The surface covered by the binder is a mostly helical patch on an XRE family transcriptional regulator from Jeotgalibacillus, where leucine, valine and threonine side chains lie beside a group of charged residues. The binder is a 67-residue minibinder that meets this patch with its first two helices. Every structure and binding outcome described here is computed rather than measured.

Target sequence: MTREELMELIAGKMKLIRTEANYTQDRMAHVIGVSKKTLVQIEKGRVLPNWTTVVTVCALFREQEILMNLVGGDALEIAELLAREEIDHRKEKTLGGKIWWAEIKIESDIKLQRNLISKHFRIIDDEQYRLFSTFNEQEAKARFDELVQLQRDILS

Starting binder sequence: SMSIEEQAVEALAIINQKGEDNEALLQVVDLIIEYDAIKRKGGPDAEEKKEKIAEQLRPIIKKLKQQ

At the start, binder helix 1 lies against target Gly33, Thr52, Thr53, Thr56 and Leu60. Helix 2 covers target Val55 and Leu76 and forms salt bridges with partners that include target Arg62, Glu63 and Arg84. Each mutant carries substitutions in the binder and is compared with the parent sequence, the best design up to that point.

## Mutant 1

Leu12→Phe replaces a helix 1 leucine that rests against target Thr56 and Leu60. Applied to this binder, the substitution is predicted to be highly beneficial for binding, and it is carried forward. The ring keeps both contacts and reaches target Ala59, probably filling this largely nonpolar patch more completely. Binder Val9 also gains contact with target Val31, while binder Asn16 gains hydrogen bonds to target Thr52 and Thr56 and loses its packing against Thr53.

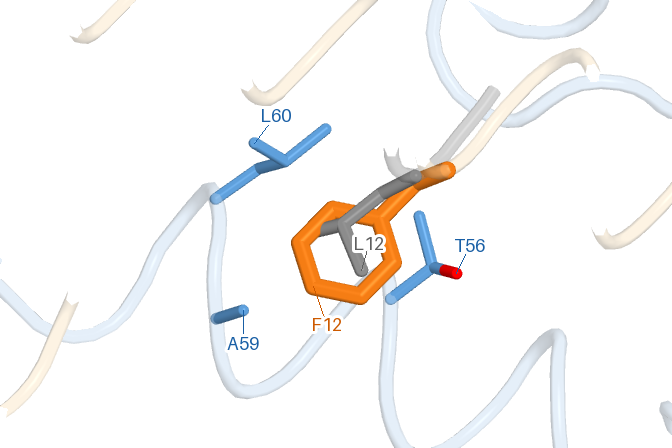
Leu12→Phe beside target Thr56, Ala59 and Leu60, with the old side chain in gray, the new one in orange and target residues in blue. The close-ups each come from a single predicted structure, whose polar contacts are dashed; some don't hold up in repeat predictions, and the text doesn't count them.

## Mutant 2

Val9→Thr puts a hydroxyl in place of a methyl on a helix 1 residue touching target Val31 and Leu60. The variant probably binds about as strongly, according to the prediction, and the parent sequence stays. Threonine loses Val31 but keeps Leu60, so its similar branched shape appears sufficient.

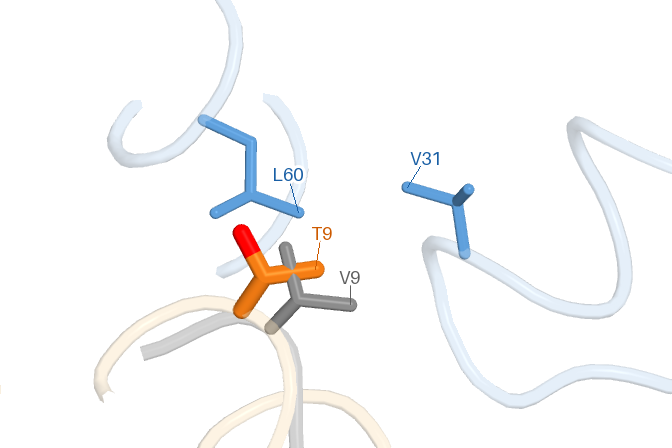
Val9→Thr with target Val31 and Leu60.

## Mutant 3

Ala13→His + Ile15→Asn + Glu20→Val + Asp30→Ser spans both helices and the loop between them. Binder Ala13 grazes target residues His30 to Gly33, binder Ile15 and Glu20 contact target Thr52, and binder Asp30 forms a salt bridge with target Arg84. Against the parent sequence, the combination is computed to be far worse and is dropped. No reliable binding pose emerges. Losing the salt bridge may contribute, but the four effects cannot be separated.

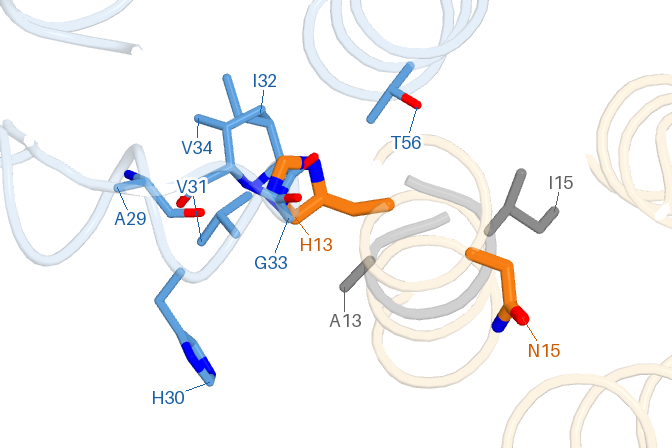
Ala13→His and Ile15→Asn, laid onto the parent pose, near target Ala29 to Val34 and Thr56.

## Mutant 4

Gln7→Met alters a helix 1 residue with no consistent target contact. The substitution is predicted to be neutral for binding and is not kept. Methionine likewise finds no partner, which likely explains the tolerance. Binder Asn16 loses its hydrogen bond to target Thr52, and binder Glu20 its packing there, at no evident cost.

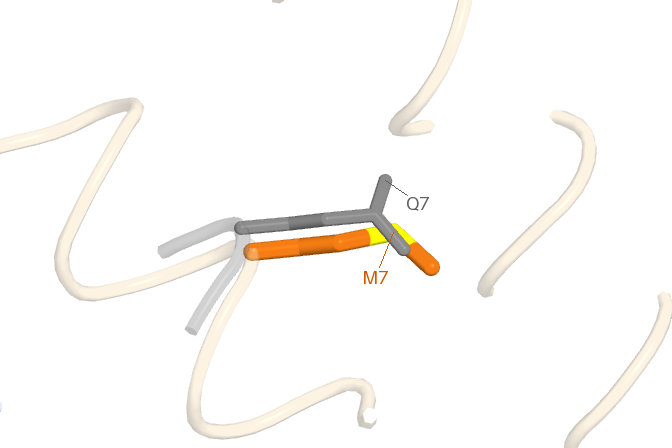
Gln7→Met, with no target residue near enough to draw.

## Mutant 5

Val29→Glu replaces a helix 2 valine that sits against target Leu76. The variant is expected to bind much less strongly and is discarded. It cannot be placed on the target with confidence, plausibly because a carboxylate pressed against leucine would shed water without gaining a polar partner. Nearby target Glu80 may also repel it.

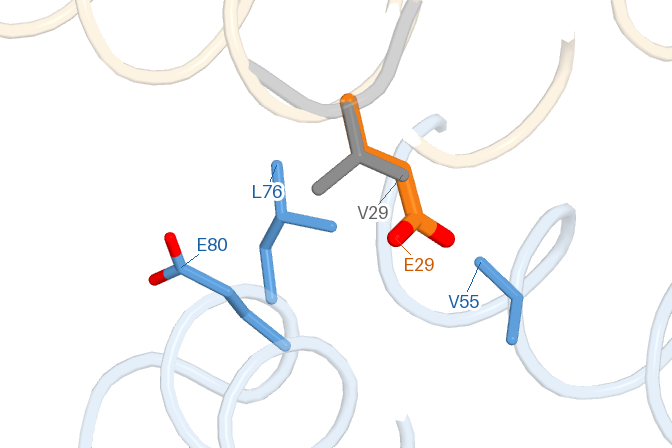
Val29→Glu, laid onto the parent pose, with target Val55, Leu76 and Glu80.

## Mutant 6

Leu25→Phe + Ile32→Leu + Ile33→Met + Asp36→Gly runs along helix 2. Binder Leu25 contacts target Thr52 and Val55, both isoleucines meet target Leu76, and Ile33 also reaches target Glu80. Binder Asp36 pairs with target Arg62. In the computed comparison, this mutant falls far below the parent sequence, which is retained. Its position on the target is uncertain. Altered packing, a lost salt bridge and a helix loosened by glycine are all possible causes.

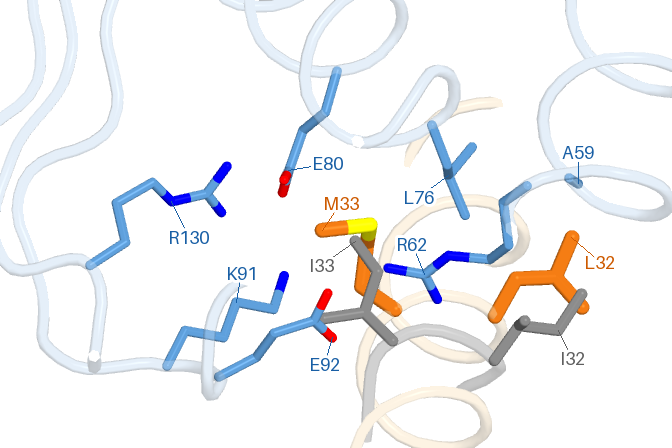
Ile33→Met and Ile32→Leu amid target residues including Ala59, Arg62, Leu76 and Glu80.

## Mutant 7

Ala13→Met enlarges a helix 1 residue that only brushes target His30, Val31, Ile32 and Gly33. In this binder, the substitution is predicted to be detrimental to binding and is not adopted. Methionine makes only marginal contact with target His30 and Gly33, suggesting that there is no pocket here for a longer side chain.

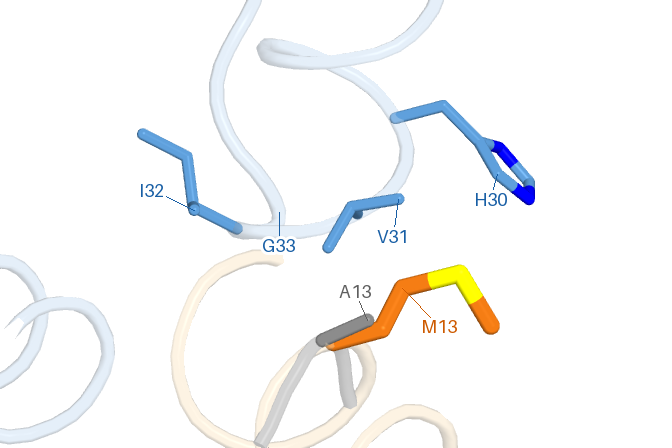
Ala13→Met with target His30, Val31, Ile32 and Gly33.

## Mutant 8

Asp30→Pro replaces the helix 2 aspartate that pairs with target Arg84 and lies near the like charge of target Glu80. The variant is modelled as binding much less strongly and is set aside. No dependable pose is found. Proline cannot form the salt bridge and, lacking a backbone amide hydrogen, may also distort the helix.

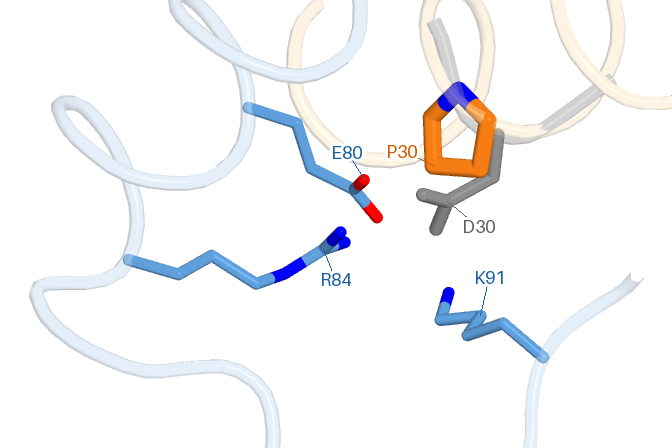
Asp30→Pro, laid onto the parent pose, with target Glu80, Arg84 and Lys91.

## Mutant 9

Ala8→Lys + Glu20→Lys + Ile33→Phe + Ala37→Ile introduces two positive charges and two bulkier nonpolar groups. Binder Ala8 skims target Leu60, Glu20 meets target Thr52, Ile33 lies against target Leu76 and Glu80, and Ala37 touches target Glu92. Relative to the parent sequence, the predicted result is far worse, and none of the four is kept. The binder has no well-defined placement, so the contacts cannot show which substitution is responsible.

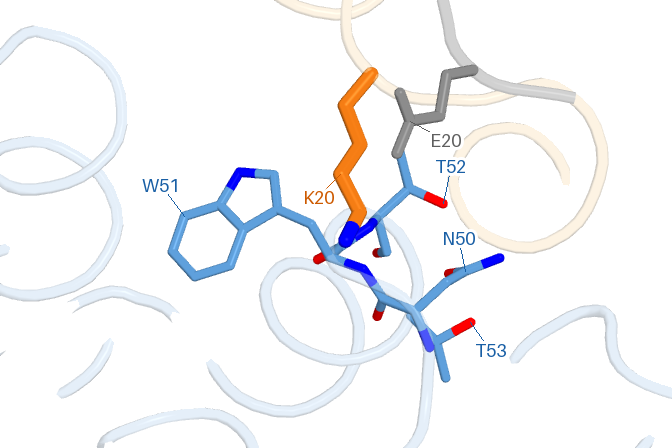
Glu20→Lys, laid onto the parent pose, with target Asn50, Trp51, Thr52 and Thr53.

## Mutant 10

Glu20→Gly removes a loop side chain that leans on target Thr52. Applied here, the substitution is predicted to be beneficial for binding and joins the parent sequence. Glycine hardly contacts Thr52, so no new interaction explains the gain. Its backbone freedom may let the loop between the helices turn with less strain.

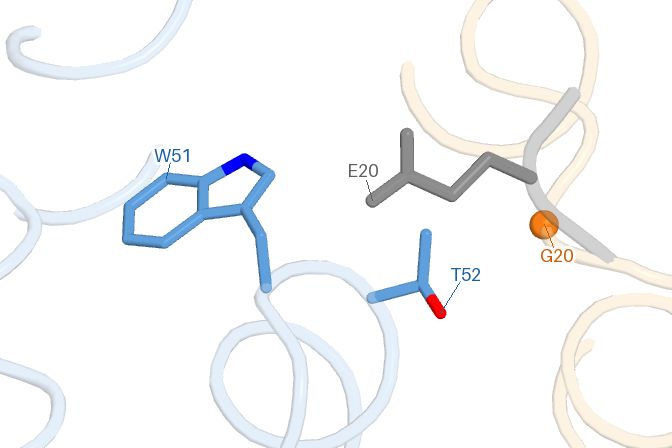
Glu20→Gly with target Trp51 and Thr52.

## Mutant 11

Leu25→Ala shortens the helix 2 residue lying against target Thr52 and Val55. The variant is expected to bind about as strongly, and leucine stays. Alanine keeps only a faint contact with Thr52, while binder Leu26 gains one with target Ala83, perhaps offsetting the loss.

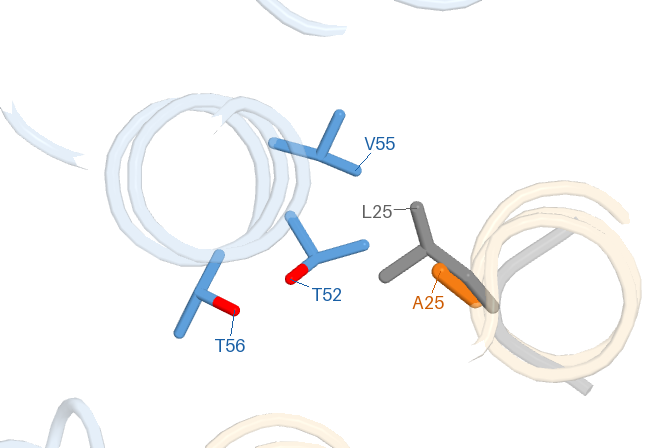
Leu25→Ala with target Thr52, Val55 and Thr56.

## Mutant 12

Phe12→Leu restores the starting residue where the ring covers target Thr56, Ala59 and Leu60. Compared with the parent sequence, the reversion is computed to be far worse, so phenylalanine remains. Leucine misses Ala59, and binder Val9 loses target Val31. Binder Asn16 trades hydrogen bonds to target Thr52 and the Thr53 backbone for packing and a side-chain hydrogen bond with Thr53. The ring thus seems to influence how much of helix 1 is seated.

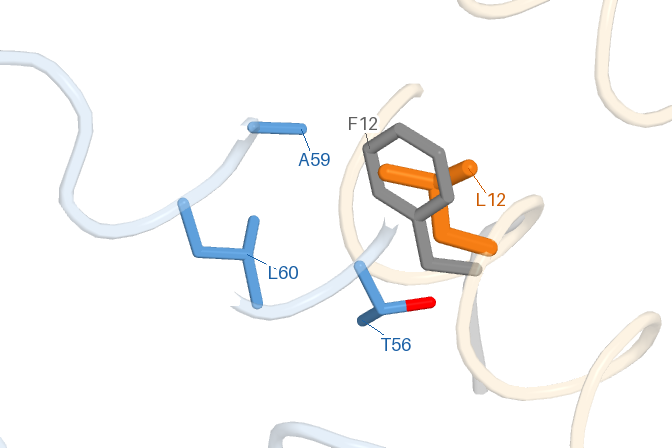
Phe12→Leu with target Thr56, Ala59 and Leu60.

## Mutant 13

Asp30→Gln puts a neutral amide in place of the carboxylate that pairs with target Arg84 near target Glu80. The substitution is predicted to be severely detrimental to binding and is rejected. The complex is no longer modelled with confidence. Because glutamine suits helices and would relieve any repulsion from Glu80, the lost salt bridge is the likeliest cause, one shared with the proline and serine mutants.

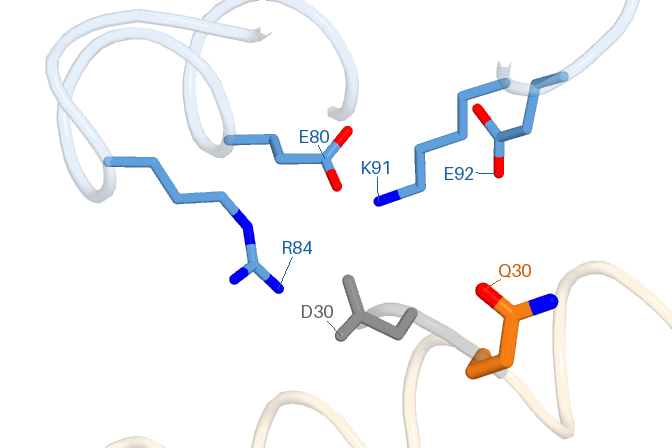
Asp30→Gln with target Glu80, Arg84, Lys91 and Glu92.

## Mutant 14

Glu34→Lys reverses the charge of a helix 2 residue with no persistent target contact. By prediction, the variant probably binds about as strongly, and it is not carried forward. Lysine reaches target Glu92, binder Val29 meets target Glu80, and binder Arg40 pairs with target Glu77 and touches target Thr94. Why these additions bring no clear benefit is not apparent.

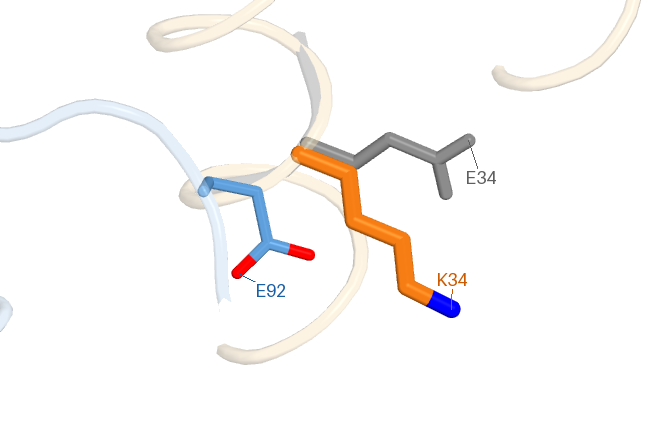
Glu34→Lys with target Glu92.

## Mutant 15

Lys39→Gln neutralizes a helix 2 residue that forms a salt bridge with target Glu63 close to the positive target Arg62. Set against the parent sequence, the mutant is computed to be worse, and lysine is retained. Glutamine makes no lasting target contact, suggesting that lysine's attraction to Glu63 outweighs its repulsion from Arg62.

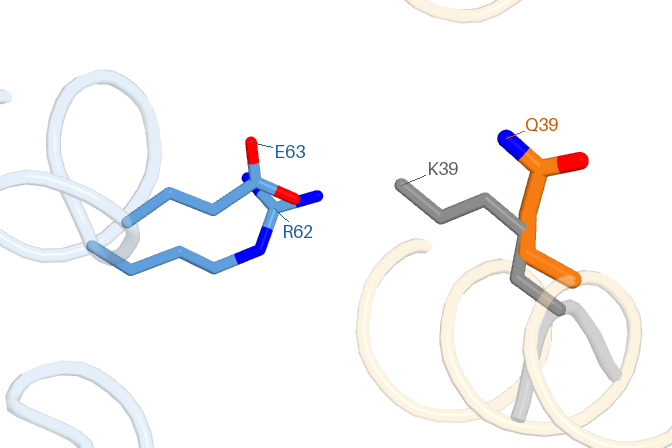
Lys39→Gln with target Arg62 and Glu63.

## Mutant 16

Ile15→Lys changes a helix 1 residue that now only grazes target Thr52. Applied to this binder, the substitution is predicted to be highly detrimental to binding and is dropped. No trustworthy pose results, and so slight a contact does not explain the loss. Isoleucine may support the binder's own helix packing, a role that would suit neither lysine nor the asparagine tried earlier.

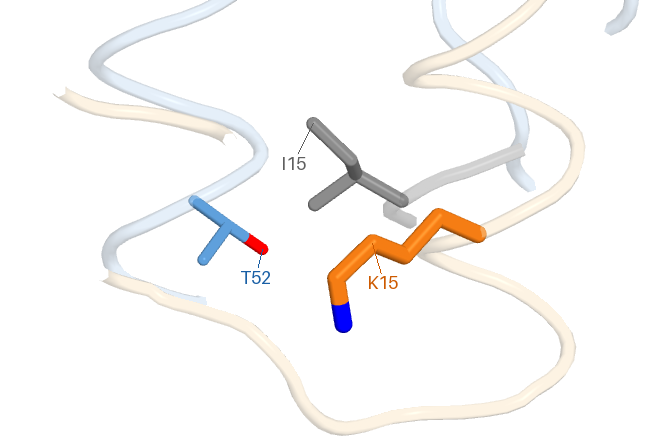
Ile15→Lys, laid onto the parent pose, with target Thr52.

## Mutant 17

Val9→Thr + Asn22→Glu + Leu26→Met + Ala37→Arg involves both helices. Binder Val9 contacts target Val31 and Leu60, and Leu26 rests on target Arg84. Binder Asn22 lightly touches target Trp51 and Thr52, and Ala37 just reaches target Glu92. The variant is expected to bind more strongly and becomes the parent sequence.

Binder Glu22 forms a salt bridge with target Arg3, and both packs against and hydrogen-bonds to target Trp51. Binder Met26 lies on target Glu80 and Ala83, Arg37 settles against target Glu92, and Thr9 keeps valine's contacts. The new helix 2 interactions plausibly account for the gain, since Val9→Thr alone is neutral in mutant 2, but no single substitution can be credited.

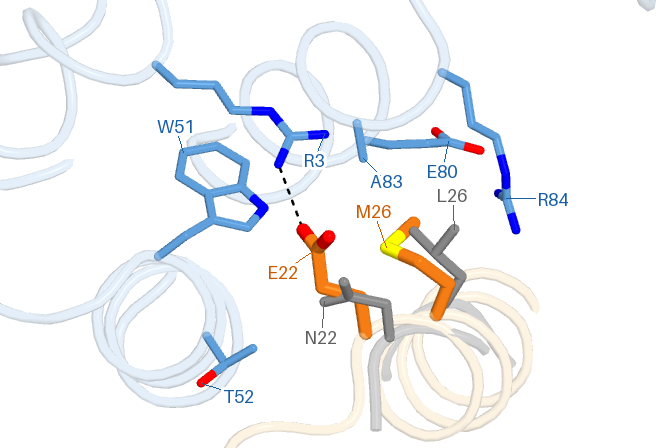
Leu26→Met and Asn22→Glu with target Arg3, Trp51, Thr52, Glu80, Ala83 and Arg84.

## Mutant 18

Arg40→Asp reverses the charge of a helix 2 residue in marginal contact with target Glu92 and Lys93. The computed outcome is worse than for the parent sequence, so arginine stays. Aspartate finds no stable partner, binder Met26 loses target Glu80, and binder Arg37 loses target Glu92. Repulsion from Glu92 may shift the helix away.

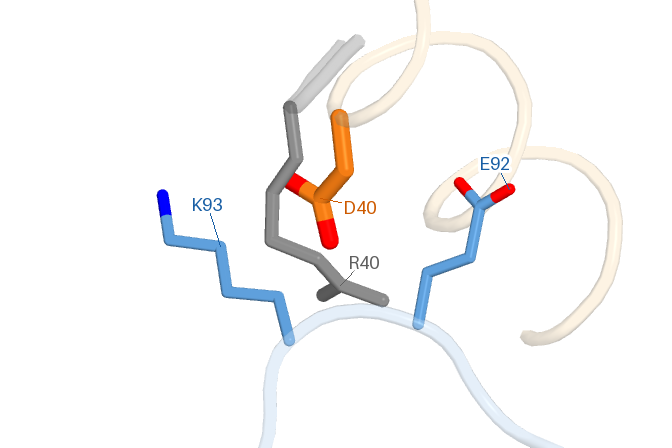
Arg40→Asp with target Glu92 and Lys93.

## The resulting design

The best design overall is mutant 17, which carries Val9→Thr + Leu12→Phe + Glu20→Gly + Asn22→Glu + Leu26→Met + Ala37→Arg relative to the start. It is predicted to be far better than the starting binder, and its interface is modelled with confidence.

Final binder sequence: SMSIEEQATEAFAIINQKGGDEEALMQVVDLIIEYDRIKRKGGPDAEEKKEKIAEQLRPIIKKLKQQ

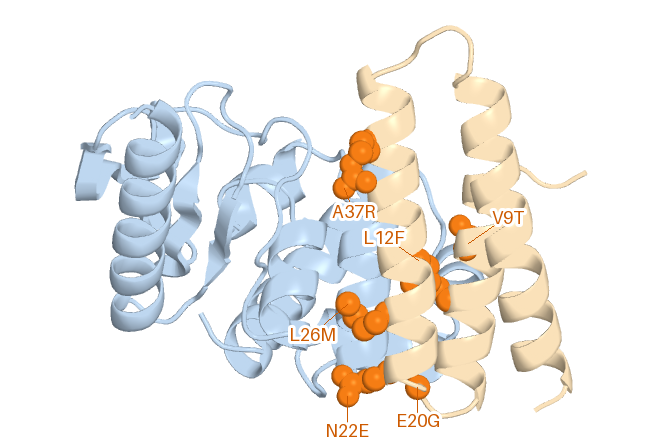
The final complex, with the target in pale blue, the binder in pale orange and side chains that differ from the start as orange spheres.

On binder helix 1, the predictions favor phenylalanine at position 12 to cover target Thr56, Ala59 and Leu60. Binder position 9 accepts valine or threonine, position 13 appears best kept small, and position 15 nonpolar. Binder Asn16, though never varied, supplies hydrogen bonds to target Thr52 and Thr56 and to the target backbone. Glycine is favored at loop position 20.

On helix 2, they favor aliphatic residues at binder positions 29, 32 and 33 over target Leu76, although only position 29 is tested alone. Around these, charge matters: binder Asp30 faces target Arg84, binder Lys39 faces target Glu63, and binder Asp36, varied only in combination, faces target Arg62. Binder Glu22, Met26 and Arg37 are supported as a group, while positions 7, 25 and 34 tolerate the single substitutions tried.

The predictions argue against glutamate at binder position 29, lysine at 15, a return to leucine at 12, removal of the charge at 30 or 39, and an acidic residue at 40.